Client: The target is mitochondrial import receptor subunit tom-20, from leotiomyceta.

Target sequence: MSQVAKGEALCADGSSNVDAALAFYKALKVYPQPKDLIAIYDRTVPKDVIEILAEMIALDSSLKLGSAASDAGMDSQNVE

Starting antibody Fv: VH: QVQLKQSDAELVKPGASVKISCKASGYTSTYAITHWVKQKPEQGLDWIGYISMYSGVAKYNEKFKDKVTLTADKSSSTASMHLNSLTSEDSAVYFCKRLEAEDEYWGQGTTLTVSS VL: DILMTQSHKFMSTSVGDRVSITCKASQDISDSVAWYQQKPGRSPKVLIYSASTRYTGVPDRFTGSGSGTDFTLTISNVQSEDLTDYFCQQGYSYPFTFGVGTKLELK

This is the structural model for those sequences.
Amino acid sequence: MSQVAKGEALCADGSSNVDAALAFYKALKVYPQPKDLIAIYDRTVPKDVIEILAEMIALDSSLKLGSAASDAGMDSQNVE
Amino acid sequence: QVQLKQSDAELVKPGASVKISCKASGYTSTYAITHWVKQKPEQGLDWIGYISMYSGVAKYNEKFKDKVTLTADKSSSTASMHLNSLTSEDSAVYFCKRLEAEDEYWGQGTTLTVSS
Amino acid sequence: DILMTQSHKFMSTSVGDRVSITCKASQDISDSVAWYQQKPGRSPKVLIYSASTRYTGVPDRFTGSGSGTDFTLTISNVQSEDLTDYFCQQGYSYPFTFGVGTKLELK
């Protein structure tokens, strides 16, 4: 099962927003165009999960995301 | 672009079940989320839930979890909503809304009338 | 559930006016608000998401503002086609609740 599908299942379950955010975070780290994935998350994932994901991204200096993460409160660069 | 076509209006008896469909046509994305919304006359909008067209994962508003079952058929790009044990309180217009990346599409609405 | 309160069910205005429609959340929801327009017999249409981001193709006379609990949709230079219903919706947490709506009417 992809990390995106895992994040969706964890969001729907509602038992751990942290685990949902972690699954989405792992998907971003391996996705070829993370900017496109962030645009989807911003419009489909609850903001309380997005806020946790934004903290994970902010702490990971290896992850450079585009402007789409800025709209969700995530710092994103260099994902053109 | 994407167009959403919902199934035709329904007139049904109390206690029956109904399926409302929402078919996407045009150049659709493989990753999409379909939301469902209920609107009674002169009332606001109620969010019913969503289903991922990618994974089939569904989330329900607790208010509707015993009333509604959501399904997705990727091959036909069709989301469906099953409503069971119908009562007059289920009479409403039901909308589907499809999210793809930065785009948002709405179906035309399906009127359900539950009448003895 | 997060309650979204639109305090005015009806508001009267004239073409060319500036009008502000308000929505108050029962808790801090950051900027997680979308604004919808709905004309009679039609499906809703998104105008604003993330409190202030205008959806593609929406005229710039529609402006969203606010954060936390208090949100505003402002329509400058009201047009006759703008005299219809407006709803806010929160996307902060499930269930994604709507306000009851505000109908904008001709004075």
């Amino acid at each position: 099962m992809s990390q995106v599908a895992k994040g969706e299942a964890l969001c729907a379950d509602g038992s751990s927003n942290v685990d949902a955010a972690l699954a989405f975070y792992k998907a971003l780290k391996v996705y070829p165009q993370p900017k496109d994935l962030i645009a989807i998350y911003d419009r489909t994932v609850p903001k309380d999960v997005i806020e946790i994901l934004a903290e994970m991204i902010a702490l990971d200096s290896s992850l450079k995301l585009g402007s789409a993460a800025s709209d969700a409160g995530m710092d994103s660069q260099n994902v053109e | 672009q994407v167009q959403l076509k919902q199934s035709d209006a329904e007139l049904v008896k109390p206690g029956a079940s109904v399926k409302i469909s929402c078919k996407a046509s045009g150049y659709t994305s493989t990753y999409a989320i379909t939301h469902w919304v209920k609107q009674k006359p002169e009332q606001g909008l109620d969010w019913i839930g969503y289903i991922s067209m990618y994974s089939g994962v569904a989330k329900y508003n607790e208010k509707f979890k015993d009333k509604v079952t959501l399904t997705a058929d990727k091959s036909s790009s069709t989301a469906s909503m099953h409503l069971n044990s119908l009562t007059s309180e289920d009479s409403a217009v039901y909308f589907c809304k499809r999210l793809e990346a930065e785009d948002e599409y709405w179906g035309q609405g399906t009127t359900l009338t539950v009448s003895s | 559930d997060i309650l979204m309160t639109q305090s005015h069910k009806f508001m009267s205005t004239s073409v060319g006016d500036r009008v502000s429609i308000t929505c108050k959340a029962s808790q801090d929801i950051s900027d997680s608000v979308a604004w919808y327009q709905q004309k009679p017999g039609r499906s809703p249409k998104v105008l604003i998401y993330s409190a202030s981001t205008r959806y593609t193709g929406v005229p710039d006379r529609f402006t969203g503002s606010g954060s936390g609990t208090d949100f505003t949709l402002t329509i400058s230079n009201v047009q006759s086609e703008d005299l219809t219903d407006y709803f806010c919706q929160q996307g902060y947490s499930y269930p994604f609740t709507f306000g009851v709506g505000t109908k904008l009417e001709l004075k």

Consultant: All the structures and outcomes we discuss are computed predictions, unconfirmed by measurement.

Client: Numbering each chain sequentially, the first edit is VH S55Y. The serine rests against target A5 and hydrogen-bonds to E8.

Consultant: The predicted effect is strongly negative. No reliable binding pose emerges, probably because tyrosine is too bulky to fit beside A5 and keep the bond to E8.

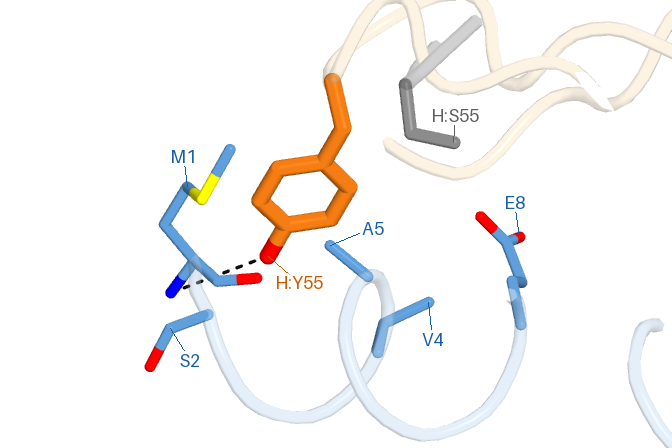
VH S55Y near target A5 and E8, with the old side chain gray, the new one orange and target residues blue. Throughout, dashed lines are the polar contacts of just the one model drawn; the text goes by what most predictions agree on, which may be fewer bonds.

Client: What about VH A101G? This CDR-H3 alanine grazes target A39, I40 and R43.

Consultant: That is predicted to boost binding, so this design becomes the parent for further edits. Glycine grazes the same residues, and VL S30 gains contact with target K47. Removing the methyl may let the loop settle more comfortably.

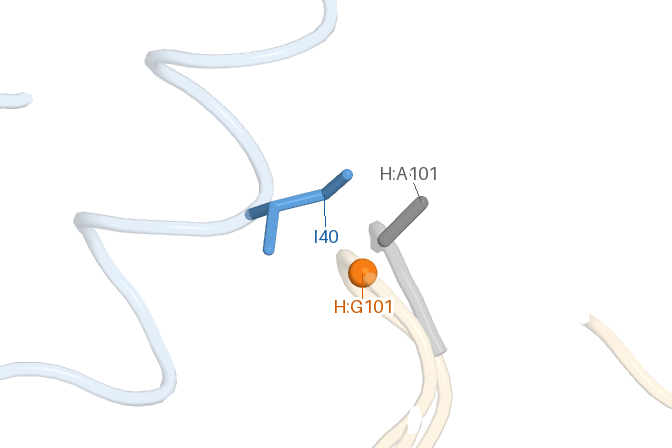
VH A101G beside target I40.

Client: Next come VH Y50P, VH L99Y and VL Y55P together. Y50 brushes target E8, C11 and A12, L99 lies against R43 and T44, and Y55 just reaches R43.

Consultant: This design is expected to be a much weaker binder. VH Y99 keeps the leucine's partners and VL Y94 gains target C11, but neither proline holds a contact. The prolines may distort their loops, though no single edit can be blamed.

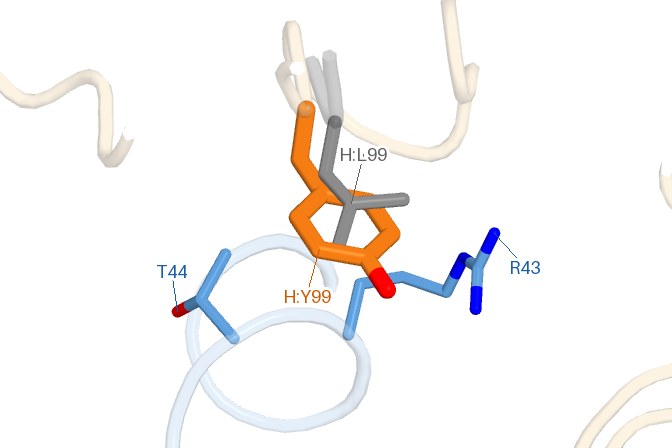
VH L99Y with target R43 and T44.

Client: And VL F96L, where the phenylalanine sits against target P46?

Consultant: It is predicted to bind worse, so F96 stays. Leucine makes no lasting target contact. Aromatic faces pair well with proline rings, and the smaller side chain probably falls short.

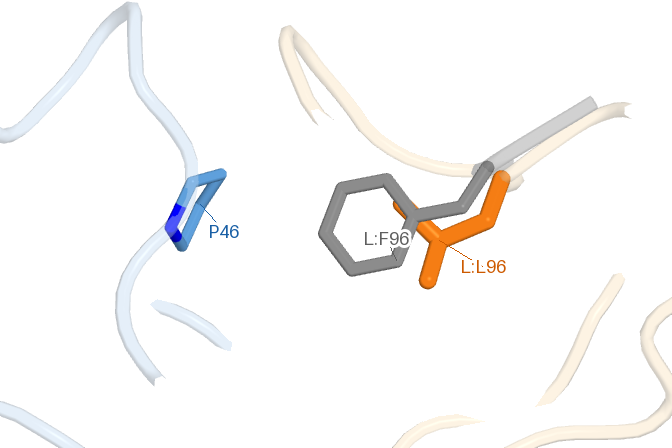
VL F96L beside target P46.

Client: VL Y49I changes a framework tyrosine that leans on target R43. What happens?

Consultant: The predicted effect is positive, making this the new parent. Isoleucine only skims R43, while VH Y31 gains target L37 and Y41, and VH I33 gains I40. VH L99 loses target T44, VL S30 loses K47, and the VH E102 backbone loses its bond to R43. The smaller residue may let the Fv shift toward the hydrophobic patch around target L37 and I40.

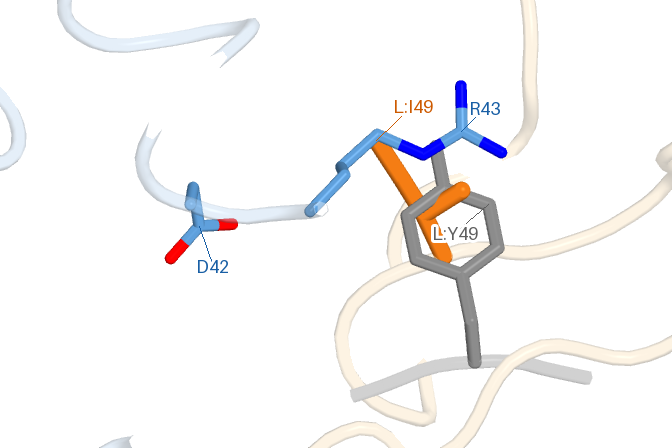
VL Y49I near target D42 and R43.

Client: How about VH Y31F? The tyrosine contacts target V4, E8, L37, I40 and Y41, and hydrogen-bonds to E8.

Consultant: This edit is predicted to diminish binding, and the parent stands. Phenylalanine keeps most of the packing but loses Y41 and the bond to E8, suggesting that the target carboxylate needs its hydroxyl partner.

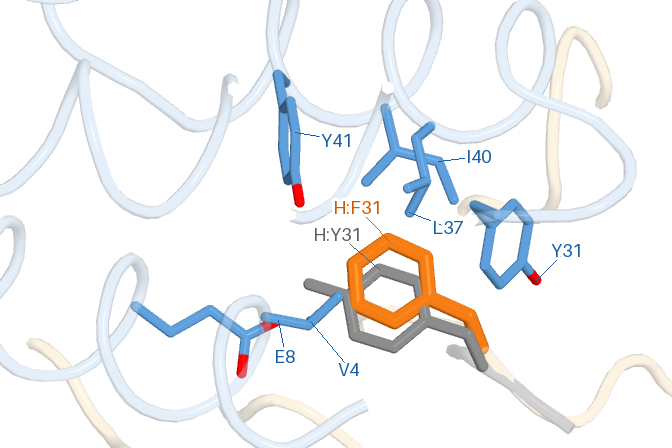
VH Y31F among target V4, E8, L37, I40 and Y41.

Client: In VH E102S, the original glutamate rests on target A39. Does shortening it matter?

Consultant: Predicted binding is essentially unchanged, so the parent keeps E102. Serine hardly reaches A39, which suggests that this contact and the negative charge contribute little.

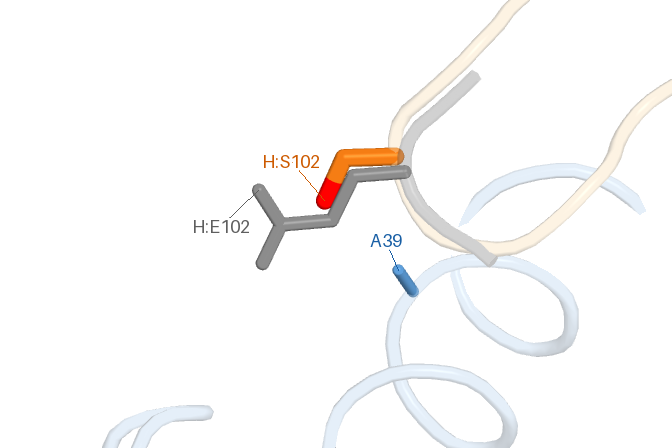
VH E102S beside target A39.

Client: What of VH G101Y? The glycine now lightly touches target D36, A39 and I40.

Consultant: The design is predicted to bind far worse, with no dependable pose. Since glycine also outperforms alanine, the loop probably passes too close to the target helix to accommodate a ring.

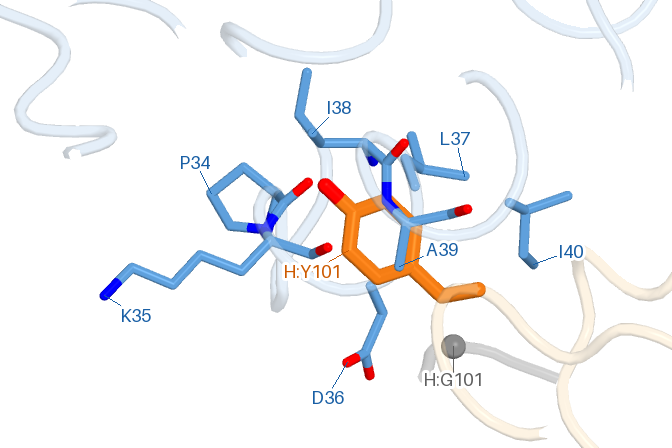
VH G101Y laid onto the parent's pose, near target D36, A39 and I40.

Client: VH S55N returns to the serine that touches target A5 and bonds to E8. How does it fare?

Consultant: A much weaker binder is expected, and its placement is uncertain. Asparagine can donate hydrogen bonds, as can tyrosine, so serine's small size and short reach seem to be what count.

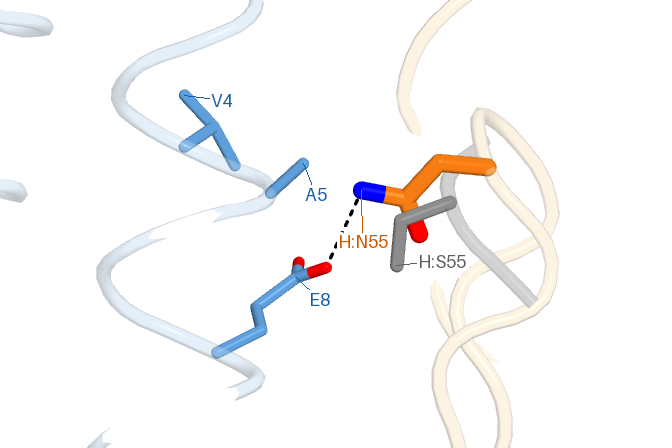
VH S55N with target V4, A5 and E8.

Client: And VH Y54Q? In the parent, this tyrosine lies against target M1.

Consultant: Here the predicted effect is negative. Glutamine finds no stable contact, perhaps because a flexible polar chain cannot replace the ring's broad packing surface.

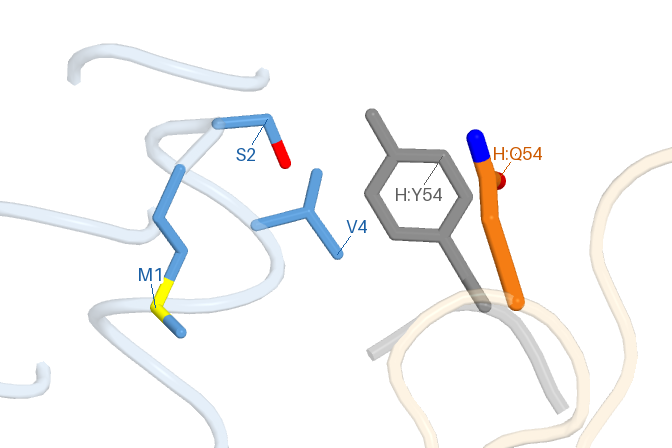
VH Y54Q near target M1, S2 and V4.

Client: Consider VH V57W with VL I49G and VL Y55D. The valine sits on target E8 and A9, and both VL residues graze R43.

Consultant: Together they are predicted to diminish binding sharply. Tryptophan contacts target A5 and A9, and neither new VL residue holds a contact. Target R43 gains a bond to the VH G101 backbone and escapes the like charge of VH K97, but loses a bond to VL Y36. VH Y31 also loses target Y41. Crowding near E8 or a cavity near R43 could be responsible, but the edits cannot be separated.

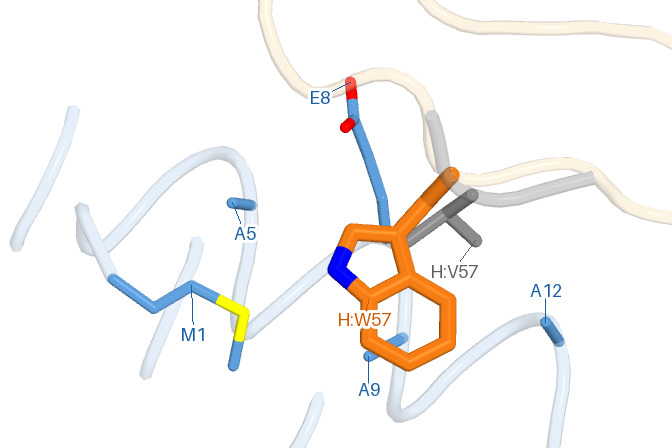
VH V57W near target A5, E8 and A9.

Client: Another design combines VH Y31W, VH K59V and VL Y94F. VH Y31 covers the hydrophobic patch and bonds to target E8, while K59 touches A12 and bonds to its backbone. Y94 contacts target C11 and P46 and bonds to the T44 backbone.

Consultant: It is predicted to bind much worse, so the parent is retained. There is no trustworthy pose to interpret. Each edit removes a hydrogen-bonding group, which may matter, but their individual costs are unknown.

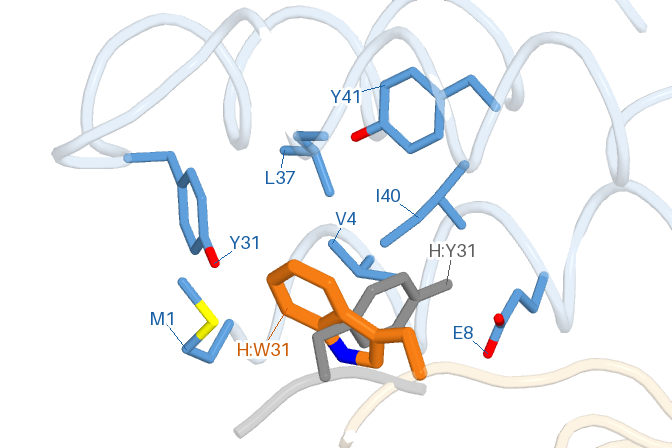
VH Y31W among target V4, E8, L37 and I40.

Client: What does VH Y50S do? That tyrosine currently presses against target T44.

Consultant: Its predicted effect is severely negative, leaving no well-defined pose. The ring probably fills space by T44 and supports neighboring binder loops, which neither serine nor the earlier proline would do.

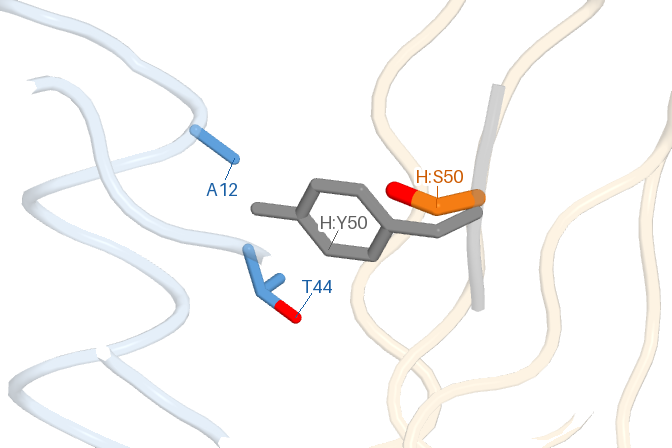
VH Y50S laid onto the parent's pose, with target A12 and T44.

Client: Now take VH Y31F, VH I33Y and VL S93K. VH Y31 spans the hydrophobic patch and bonds to target E8, I33 contacts I40 and T44, and S93 brushes P46.

Consultant: This is expected to be a stronger binder, and it becomes the parent. VH F31 nestles against target V4, L37, I40 and the target's own Y31. VH Y33 contacts target E8 and T44 and hydrogen-bonds to E8, while VL K93 only skims P46 and D48. Elsewhere, VH Y54 gains target A5 and VL S30 regains K47. Target T44 recovers VH L99 but loses VH H35 and Y50.

Because VH Y31F alone is unfavorable, Y33 plausibly compensates by supplying the missing bond to E8, although no design isolates it from VL S93K.

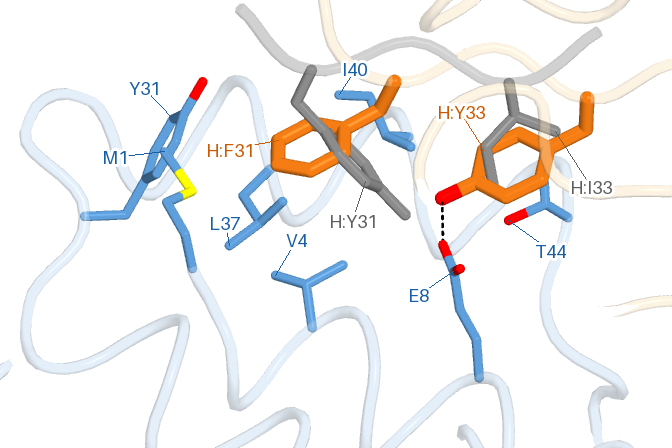
VH Y31F and VH I33Y with target V4, E8, L37, I40 and T44.

Client: And VL Y94S, where the tyrosine lies against target C11 and P46?

Consultant: That edit is predicted to diminish binding greatly, so Y94 stays. No convincing pose remains, likely because serine is too small to bridge those two residues.

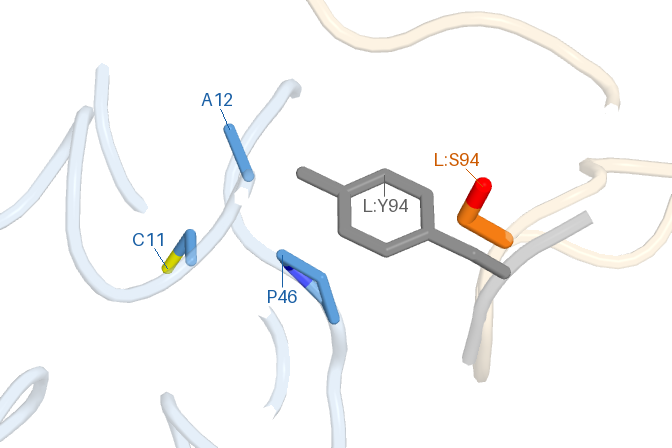
VL Y94S near target C11, A12 and P46.

Client: Which design is best overall?

Consultant: The one carrying VH Y31F, I33Y and A101G with VL Y49I and S93K. It has a confidently modelled interface and is predicted to bind far better than the start.

Its sequence: VH: QVQLKQSDAELVKPGASVKISCKASGYTSTFAYTHWVKQKPEQGLDWIGYISMYSGVAKYNEKFKDKVTLTADKSSSTASMHLNSLTSEDSAVYFCKRLEGEDEYWGQGTTLTVSS VL: DILMTQSHKFMSTSVGDRVSITCKASQDISDSVAWYQQKPGRSPKVLIISASTRYTGVPDRFTGSGSGTDFTLTISNVQSEDLTDYFCQQGYKYPFTFGVGTKLELK

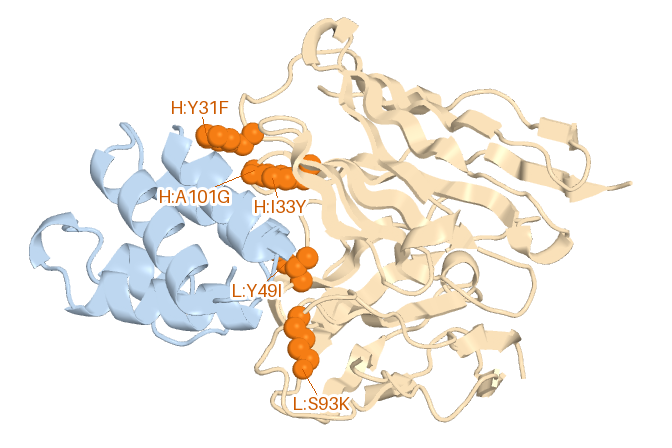
The final complex, with the target pale blue, the binder pale orange and side chains that differ from the start as orange spheres.

Client: So what does this target want from a binder?

Consultant: The predictions favor hydroxyl groups around target E8, supplied by VH Y33, S52 and S55, and an aromatic ring at VH 31 over target V4, L37 and I40. Phenylalanine seems to suit that position when another residue takes over its bond to E8. They also favor keeping rings at VH 50 and 54, and at VL 94 and 96 against target P46.

In the best model, VH E104 and VL D31 form salt bridges with target R43 and K47 respectively, and the VL G91 and Y92 backbones bond to the K47–D48 stretch, though no edit probes these.

Smaller residues are preferred in places: glycine at VH 101, serine at VH 55, and isoleucine over tyrosine at VL 49. The predictions argue against adding bulk at VH 55 or 101, stripping the rings around target P46 and, less certainly, putting prolines at VH 50 and VL 55.